# Designing a nanobody against a Rhodobacterales CSD domain-containing protein

The target was a CSD domain-containing protein from Rhodobacterales.

Target sequence: MALEPARVKWFDKGKGFGFANVFGAADDVFIHAEVLRVSGLSDLMAGEAVALRIIAGRRGRMAVQVLPWDAATRTAA

Starting nanobody, numbered sequentially along the chain: QVQLQESGGGLVQPGGSLRLSCAASGSVSSILSTGWYRQPPGKQREWVATIIGEVLILYADSVKGRFAISRDNAKNTVYLQMNDLKPEDTAVYYCNAITRSGQSWGQGTQVTVSS

Computed backbone of the complex, before any changes:
Amino acid sequence: MALEPARVKWFDKGKGFGFANVFGAADDVFIHAEVLRVSGLSDLMAGEAVALRIIAGRRGRMAVQVLPWDAATRTAA
Amino acid sequence: QVQLQESGGGLVQPGGSLRLSCAASGSVSSILSTGWYRQPPGKQREWVATIIGEVLILYADSVKGRFAISRDNAKNTVYLQMNDLKPEDTAVYYCNAITRSGQSWGQGTQVTVSS
Repeated sequence: MALEPARVKWFDKGKGFGFANVFGAADDVFIHAEVLRVSGLSDLMAGEAVALRIIAGRRGRMAVQVLPWDAATRTAA
Repeated sequence: QVQLQESGGGLVQPGGSLRLSCAASGSVSSILSTGWYRQPPGKQREWVATIIGEVLILYADSVKGRFAISRDNAKNTVYLQMNDLKPEDTAVYYCNAITRSGQSWGQGTQVTVSS
């Protein structure tokens, strides 16, 4: 499962989710707050560069891991 | 490193049930999520179900309502309960663990649904 480069569109801590746009893709990727928590992150800022591992869900694509961009080069396996 | 071993596959009639196990060993505290994937004959590997952290469980549309993923933390084992099996569920089933440093795959277990 590849790491995909993306940019955070927005994340709402109150609602517990947000979205990122994968570079070169038209659709947004859903990010659940629990995925942030297990990834060791507490928040995401709009415009932040991240790397995502992604699954195809019922209503679109969803992240199963979020890494800060500079950390992603050490975890690409 | 994390090592994963699947078990519980076999031959079953349509409508039957199987429970797959994914036993994890090694650096198991580094596991963030565990997922099940399957590769049908002649097809690409496809996502089935994932358990993430404490509260998030996700299923592919084709298995929702028939399959249930669960985890036993004391045994470091994730299960896939497969009910109401259909011929199209025939595949090699793999588990995957995502860790802070990467990911691990098991060797796979064959599930065959045939009358």

Every structure and every effect on binding described here was predicted by computer, so each is a plausible estimate and none is a measurement.

Trial 1. S101L, in the nanobody's CDR3, left predicted affinity essentially unchanged. The serine only grazed target T75, and the leucine did no more despite its larger hydrophobic side chain. The position seemed too peripheral for extra bulk to matter, and the starting design remained the incumbent.

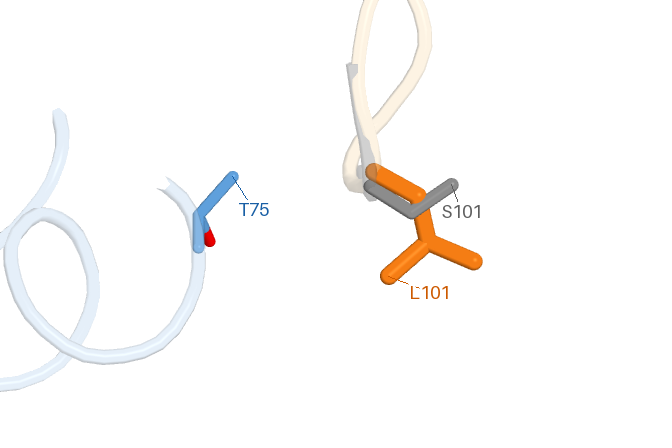
S101L beside target T75, with the old side chain in gray, the new one in orange and target residues in blue, as in all the close-ups. These views use one predicted model apiece and draw its polar contacts as dashes; the description keeps to bonds found in a majority of the models.

Trial 2. L32N, in CDR1, increased predicted affinity. The leucine had rested against V38 in a target helix. The asparagine kept that contact and added a hydrogen bond to the V38 backbone, which a hydrocarbon side chain cannot make. That bond was the likeliest source of the gain, although an unfavorable approach between the nanobody's framework K64 and target R58, both positively charged, also disappeared. This variant became the incumbent.

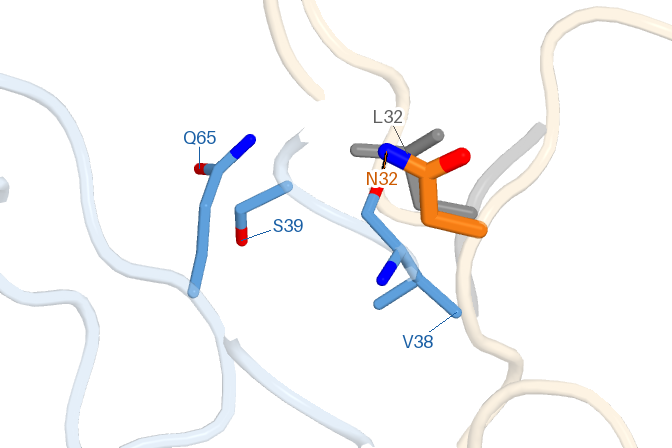
L32N with target V38, S39 and Q65.

Trial 3. G102S, in CDR3, made no appreciable difference to the predicted stability of the complex. The glycine had brushed target R53, whereas the serine had no consistent contact with the target. The new hydroxyl apparently found no partner, and little was lost in exchange. The incumbent kept its glycine.

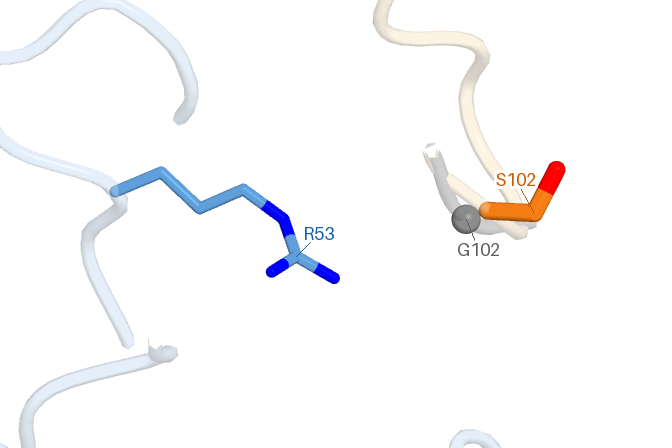
G102S near target R53.

Trial 4. I52M and G53K in CDR2, together with Q103T in CDR3, were predicted to destabilize the complex severely. In the incumbent, nanobody I52 sat against a hydrophobic patch formed by target V35, V38 and V64, and the neighboring G53 lay just within reach of target E34, R37 and V38. Nanobody Q103 leaned on target M1 and hydrogen-bonded to its backbone. The variant could not be placed reliably on the target, so there were no new contacts to read. A lysine may have crowded the target helix, but the three changes could not be separated, and none was kept.

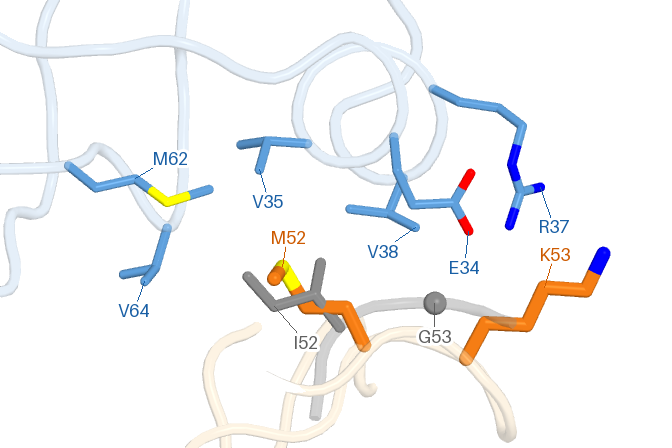
I52M and G53K, with the variant laid onto the incumbent's pose, among target E34, V35, R37, V38, M62 and V64.

Trial 5. With S33K, in CDR1, predicted affinity fell sharply. The serine had made only glancing contact with target V64, and the lysine variant had no convincing binding mode. A long, charged side chain was probably hard to accommodate beside that hydrophobic strand residue. A residue that contributes few contacts can still occupy a place with little room to spare. The serine stayed.

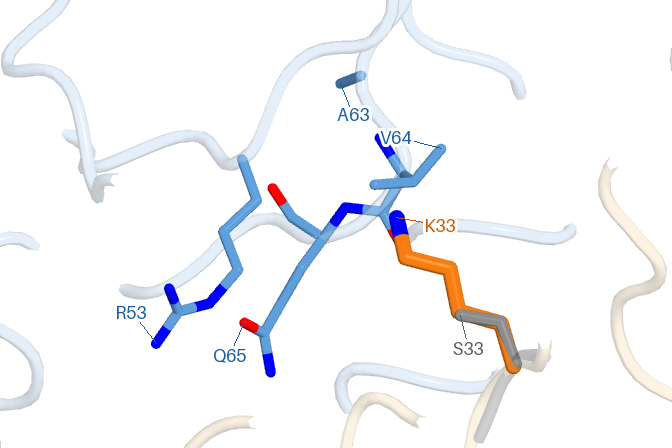
S33K, with the variant laid onto the incumbent's pose, near target R53, A63, V64 and Q65.

Trial 6. L58Y, in CDR2, was predicted to stabilize the complex. The leucine had lain against target M62, and the tyrosine held that contact while also reaching target I55. Both are hydrophobic strand residues, and the broad aromatic ring presumably covered the pair better than leucine could. The tyrosine joined N32 in the new incumbent.

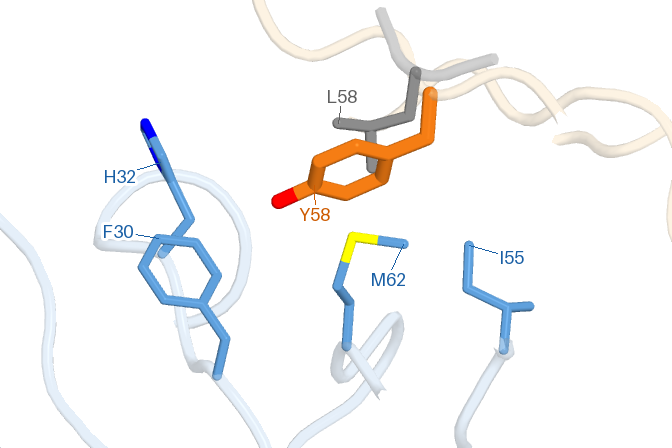
L58Y with target F30, H32, I55 and M62.

Trial 7. S101L, now on the background containing N32 and Y58, had no real effect on predicted affinity. Serine and leucine again made only marginal contact with target T75. The changes in the other two loops had evidently given this CDR3 position nothing new to do, and the incumbent stood.

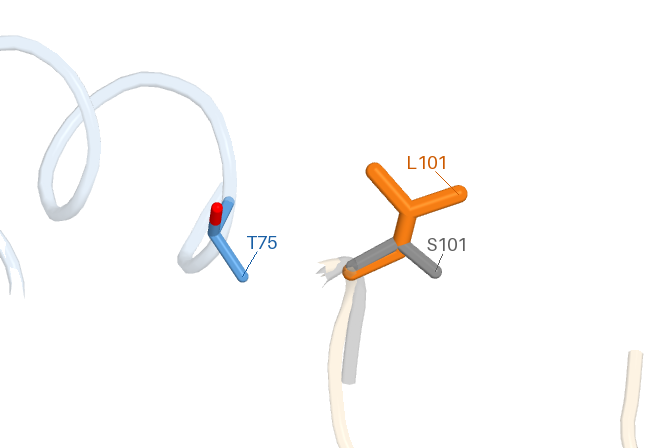
S101L beside target T75.

Trial 8. L56I, in CDR2, decreased predicted affinity. Leucine and isoleucine both packed against target H32 and E34, so the contacts alone did not explain the loss. The two side chains are equal in size and similarly hydrophobic, but isoleucine branches closer to the backbone, which may have made it a poorer fit against the histidine ring and the glutamate's carbon chain. Leucine was retained.

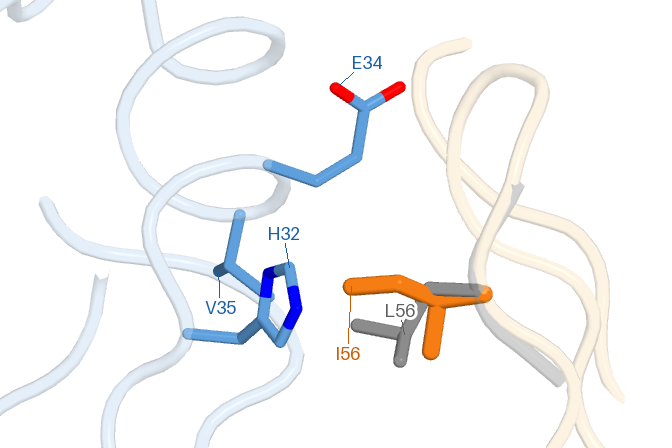
L56I with target H32, E34 and V35.

Trial 9. L56Q, at the same CDR2 position, was predicted to destabilize the complex greatly. Where leucine had nestled against target H32 and E34, glutamine left the nanobody without a dependable placement. A polar amide might look like a natural partner for histidine and glutamate, but polar residues also offer surfaces to pack against. Together with the isoleucine result, this suggested that the site needed both the nonpolar character and the shape of leucine, which stayed in the incumbent.

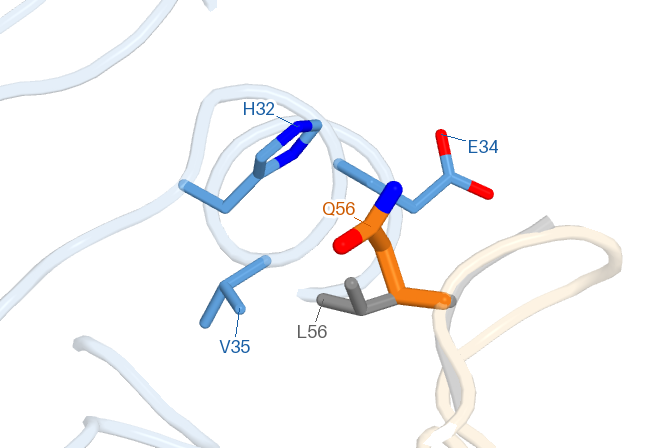
L56Q with target H32, E34 and V35.

Trial 10. L56F in CDR2, combined with T99D and S101E in CDR3, brought a large decrease in predicted affinity. Before the changes, nanobody L56 lay against target H32 and E34, T99 made a backbone hydrogen bond with target Q65, and S101 skimmed target T75. Afterwards no trustworthy arrangement of the complex emerged. Phenylalanine was a reasonable suspect, given how sensitive position 56 had been, but the two new negative charges in CDR3 could also have contributed. All three changes were dropped.

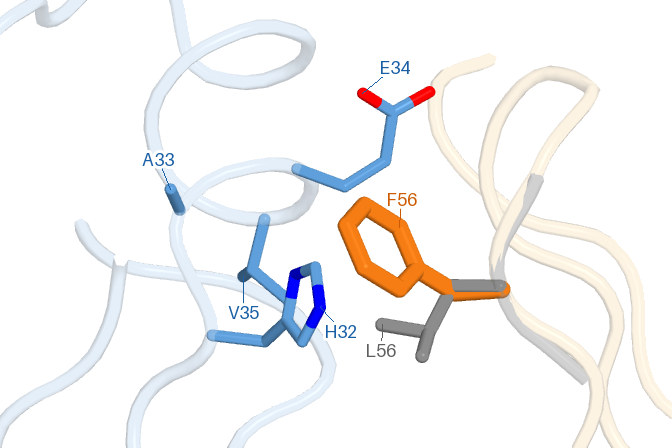
L56F, with the variant laid onto the incumbent's pose, beside target H32, A33, E34 and V35.

Trial 11. Three CDR2 changes, I52H, E54T and Y58T, were predicted to leave the complex much less stable. The histidine still met target V35 and V64, as the isoleucine had, but brought a polar ring onto a hydrophobic patch. T54 preserved the backbone hydrogen bond to target E34. T58 only brushed target I55 and M62, which the tyrosine had covered. The nanobody also shifted on the target, and its I98 lost contact with target R53. Poorer hydrophobic packing at positions 52 and 58 was a plausible cause, though no single change could be blamed, and the incumbent was unchanged.

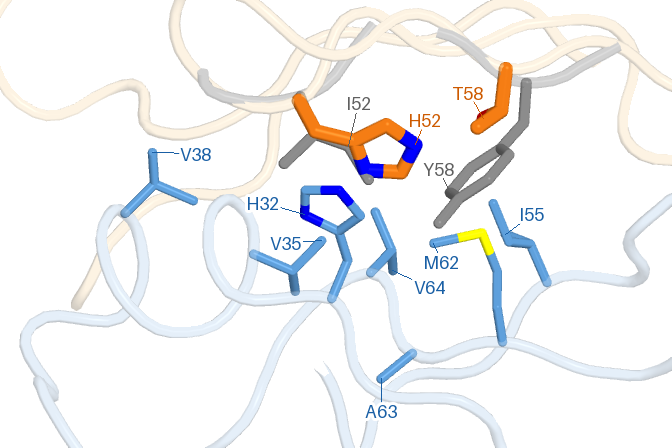
I52H and Y58T with target H32, V35, V38, I55, M62, A63 and V64.

Trial 12. Predicted affinity dropped steeply with T50L and Y58I in CDR2 plus R100E in CDR3. The threonine had lightly touched target I55 and V64, while the leucine packed against I55 alone. I58 kept both of the tyrosine's partners, target I55 and M62, and position 100 remained at the fringe of target Q65 despite its reversed charge. Elsewhere, framework W47 gained a hydrogen bond to the backbone of target A56, but framework Y37 lost target M1 and CDR3 I98 lost target R53. Those losses hinted that the new side chains had unsettled the wider fit, without fully accounting for so large a drop. The variant was set aside.

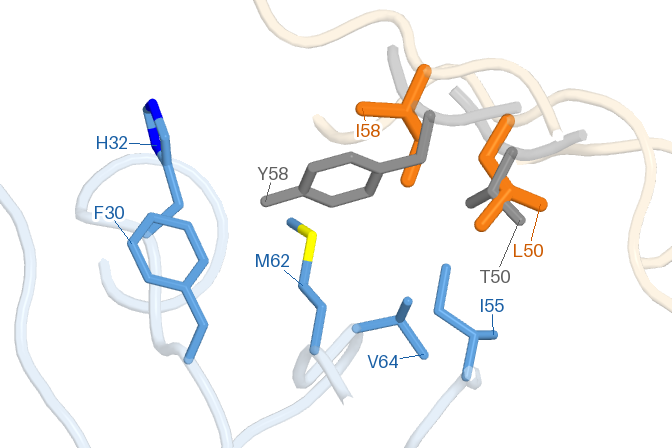
Y58I and T50L with target F30, H32, I55, M62 and V64.

Trial 13. S30G in CDR1, I52V in CDR2 and Q103L in CDR3 together increased predicted affinity. Position 30 had no lasting target contact as either residue. The incumbent's I52 had packed against target V35 and V64, whereas the smaller valine also met E34 and V38, and the nanobody's T50 now settled against target V64. Trimming one carbon may have let CDR2 sit more snugly. L103 gave up the glutamine's hydrogen bond to the backbone of target M1 but still lay against that residue and also reached target R53, while nanobody I98 lost its contact with M1. The gain could not be assigned to any one change, and all three were carried into the new incumbent.

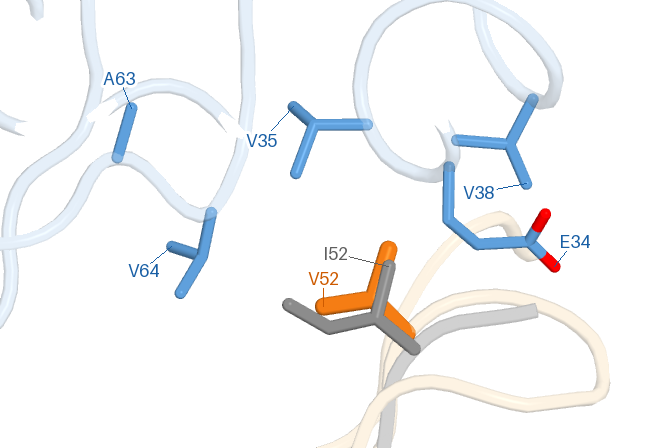
I52V with target E34, V35, V38, A63 and V64.

Trial 14. V28T, in CDR1, was neutral for predicted affinity. Neither side chain made sustained contact with the target, so exchanging a methyl group for a hydroxyl had no obvious way to affect the interface. The incumbent kept its valine.

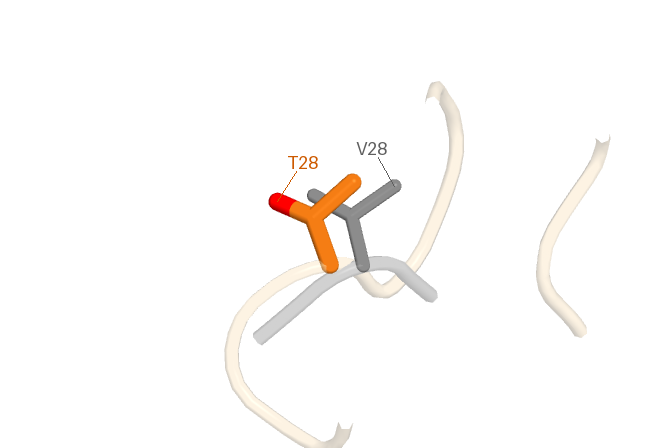
V28T, with no target residue close enough to be drawn.

Trial 15. S101L, applied to the incumbent from trial 13, left the predicted stability of the complex about where it was. On this background neither serine nor leucine engaged the target consistently. Nearby in CDR3, I98 lost its contact with target V64, but at no evident cost. The change was not adopted.

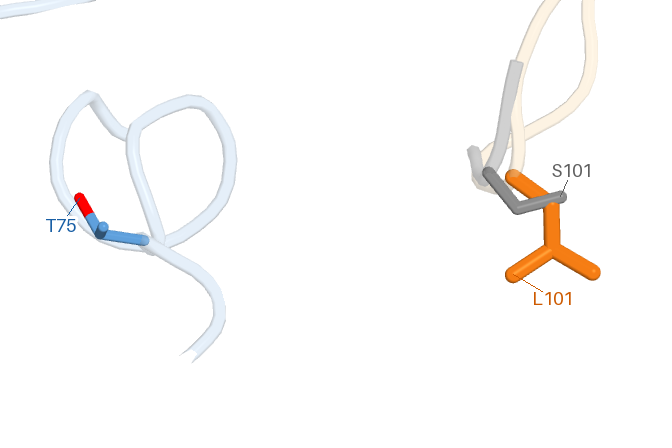
S101L near target T75.

Trial 16. S101T produced no meaningful shift in predicted affinity. Like the serine it replaced, the threonine formed no persistent contact with the target. Small polar and larger hydrophobic side chains had thus behaved alike as single changes here, as expected of a position outside the working interface. Serine remained.

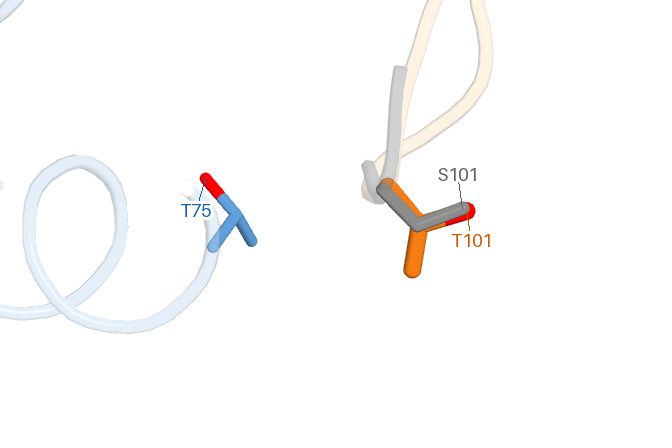
S101T near target T75.

Trial 17. N32L, which restored the original CDR1 residue, was predicted to destabilize the complex. The leucine still rested on target V38 but could not keep the asparagine's hydrogen bond to its backbone. Two CDR2 contacts also went, those of T50 with target V64 and of V52 with target V38. This mirrored trial 2 on a different background and suggested that the hydrogen bond also helped to seat the neighboring loop. The incumbent kept N32.

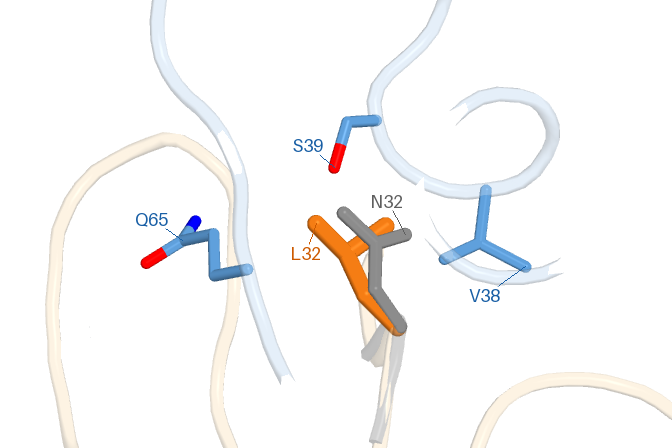
N32L with target V38, S39 and Q65.

Trial 18. G53E, in CDR2, caused a large decrease in predicted affinity. The glycine had lain lightly against target E34, R37 and V38, and with glutamate no credible binding mode remained. Repulsion from target E34 was possible, but the variant carrying the oppositely charged lysine in trial 4 had also lost its placement, albeit with two other changes. Lack of room beside the helix, or a loop conformation that needs glycine, would fit both results. The glycine was kept.

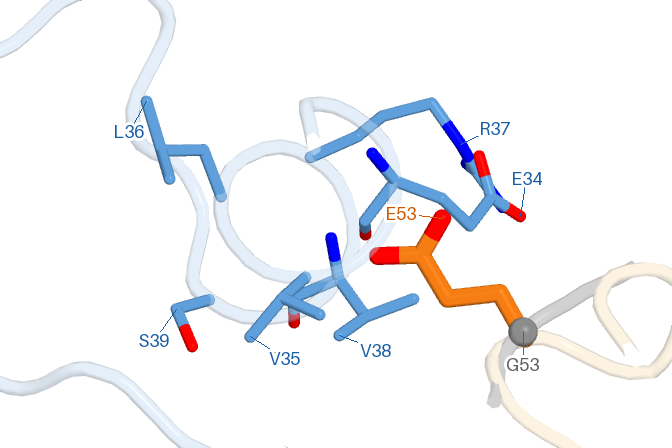
G53E, with the variant laid onto the incumbent's pose, beside target E34, V35, L36, R37, V38 and S39.

The best design overall was the one from trial 13, which differed from the start by S30G, L32N, I52V, L58Y and Q103L. Its predicted affinity was much higher than that of the starting nanobody, and its interface was modelled with confidence.

Final sequence: QVQLQESGGGLVQPGGSLRLSCAASGSVSGINSTGWYRQPPGKQREWVATIVGEVLIYYADSVKGRFAISRDNAKNTVYLQMNDLKPEDTAVYYCNAITRSGLSWGQGTQVTVSS

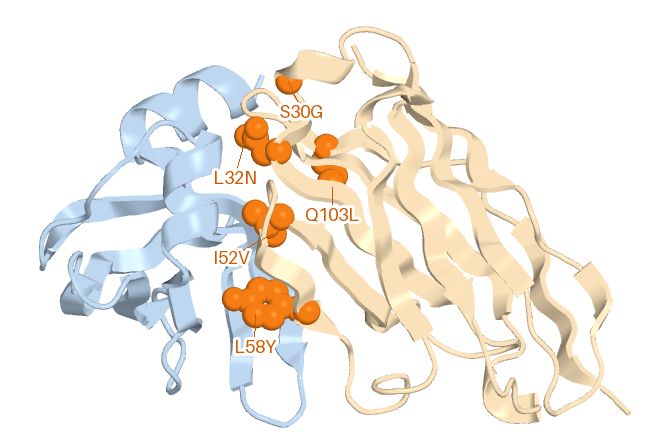
The whole final complex, with the target in pale blue, the nanobody in pale orange and the side chains that differ from the start as orange spheres.

What the predictions favored against this target was close packing on its helix and strands, secured by a few backbone hydrogen bonds. The clearest preferences, each isolated by a single change, were for asparagine at nanobody position 32 to bond to the backbone of target V38, tyrosine at 58 to span target I55 and M62, leucine at 56 to fit against target H32 and E34, and glycine at 53 beside the helix. A compact hydrophobic residue at 52 appeared to suit target V35, V38 and V64, and leucine at 103 lay well against target M1 and R53, though both arrived as part of a group.

The rest of the modelled interface was carried by residues present from the start. In CDR2, T50 met target V64, while E54 made a backbone hydrogen bond with target E34 and V55 packed against it. In CDR3, I98 lay on target R53, V64 and Q65, and T99 made a backbone hydrogen bond with Q65. The framework contributed Y37 against target M1, W47 against target I55, A56 and M62, and a salt bridge from D61 to target R58. None of these nanobody residues was changed alone, so their side-chain needs remained uncertain.

The predictions argued against long, charged side chains at nanobody positions 33 and 53, against replacing L56 even conservatively, and, less firmly, against giving up the aromatic ring at 58. They offered little reward for the single changes tried at 28, 101 and 102, which lay at or beyond the edge of the interface.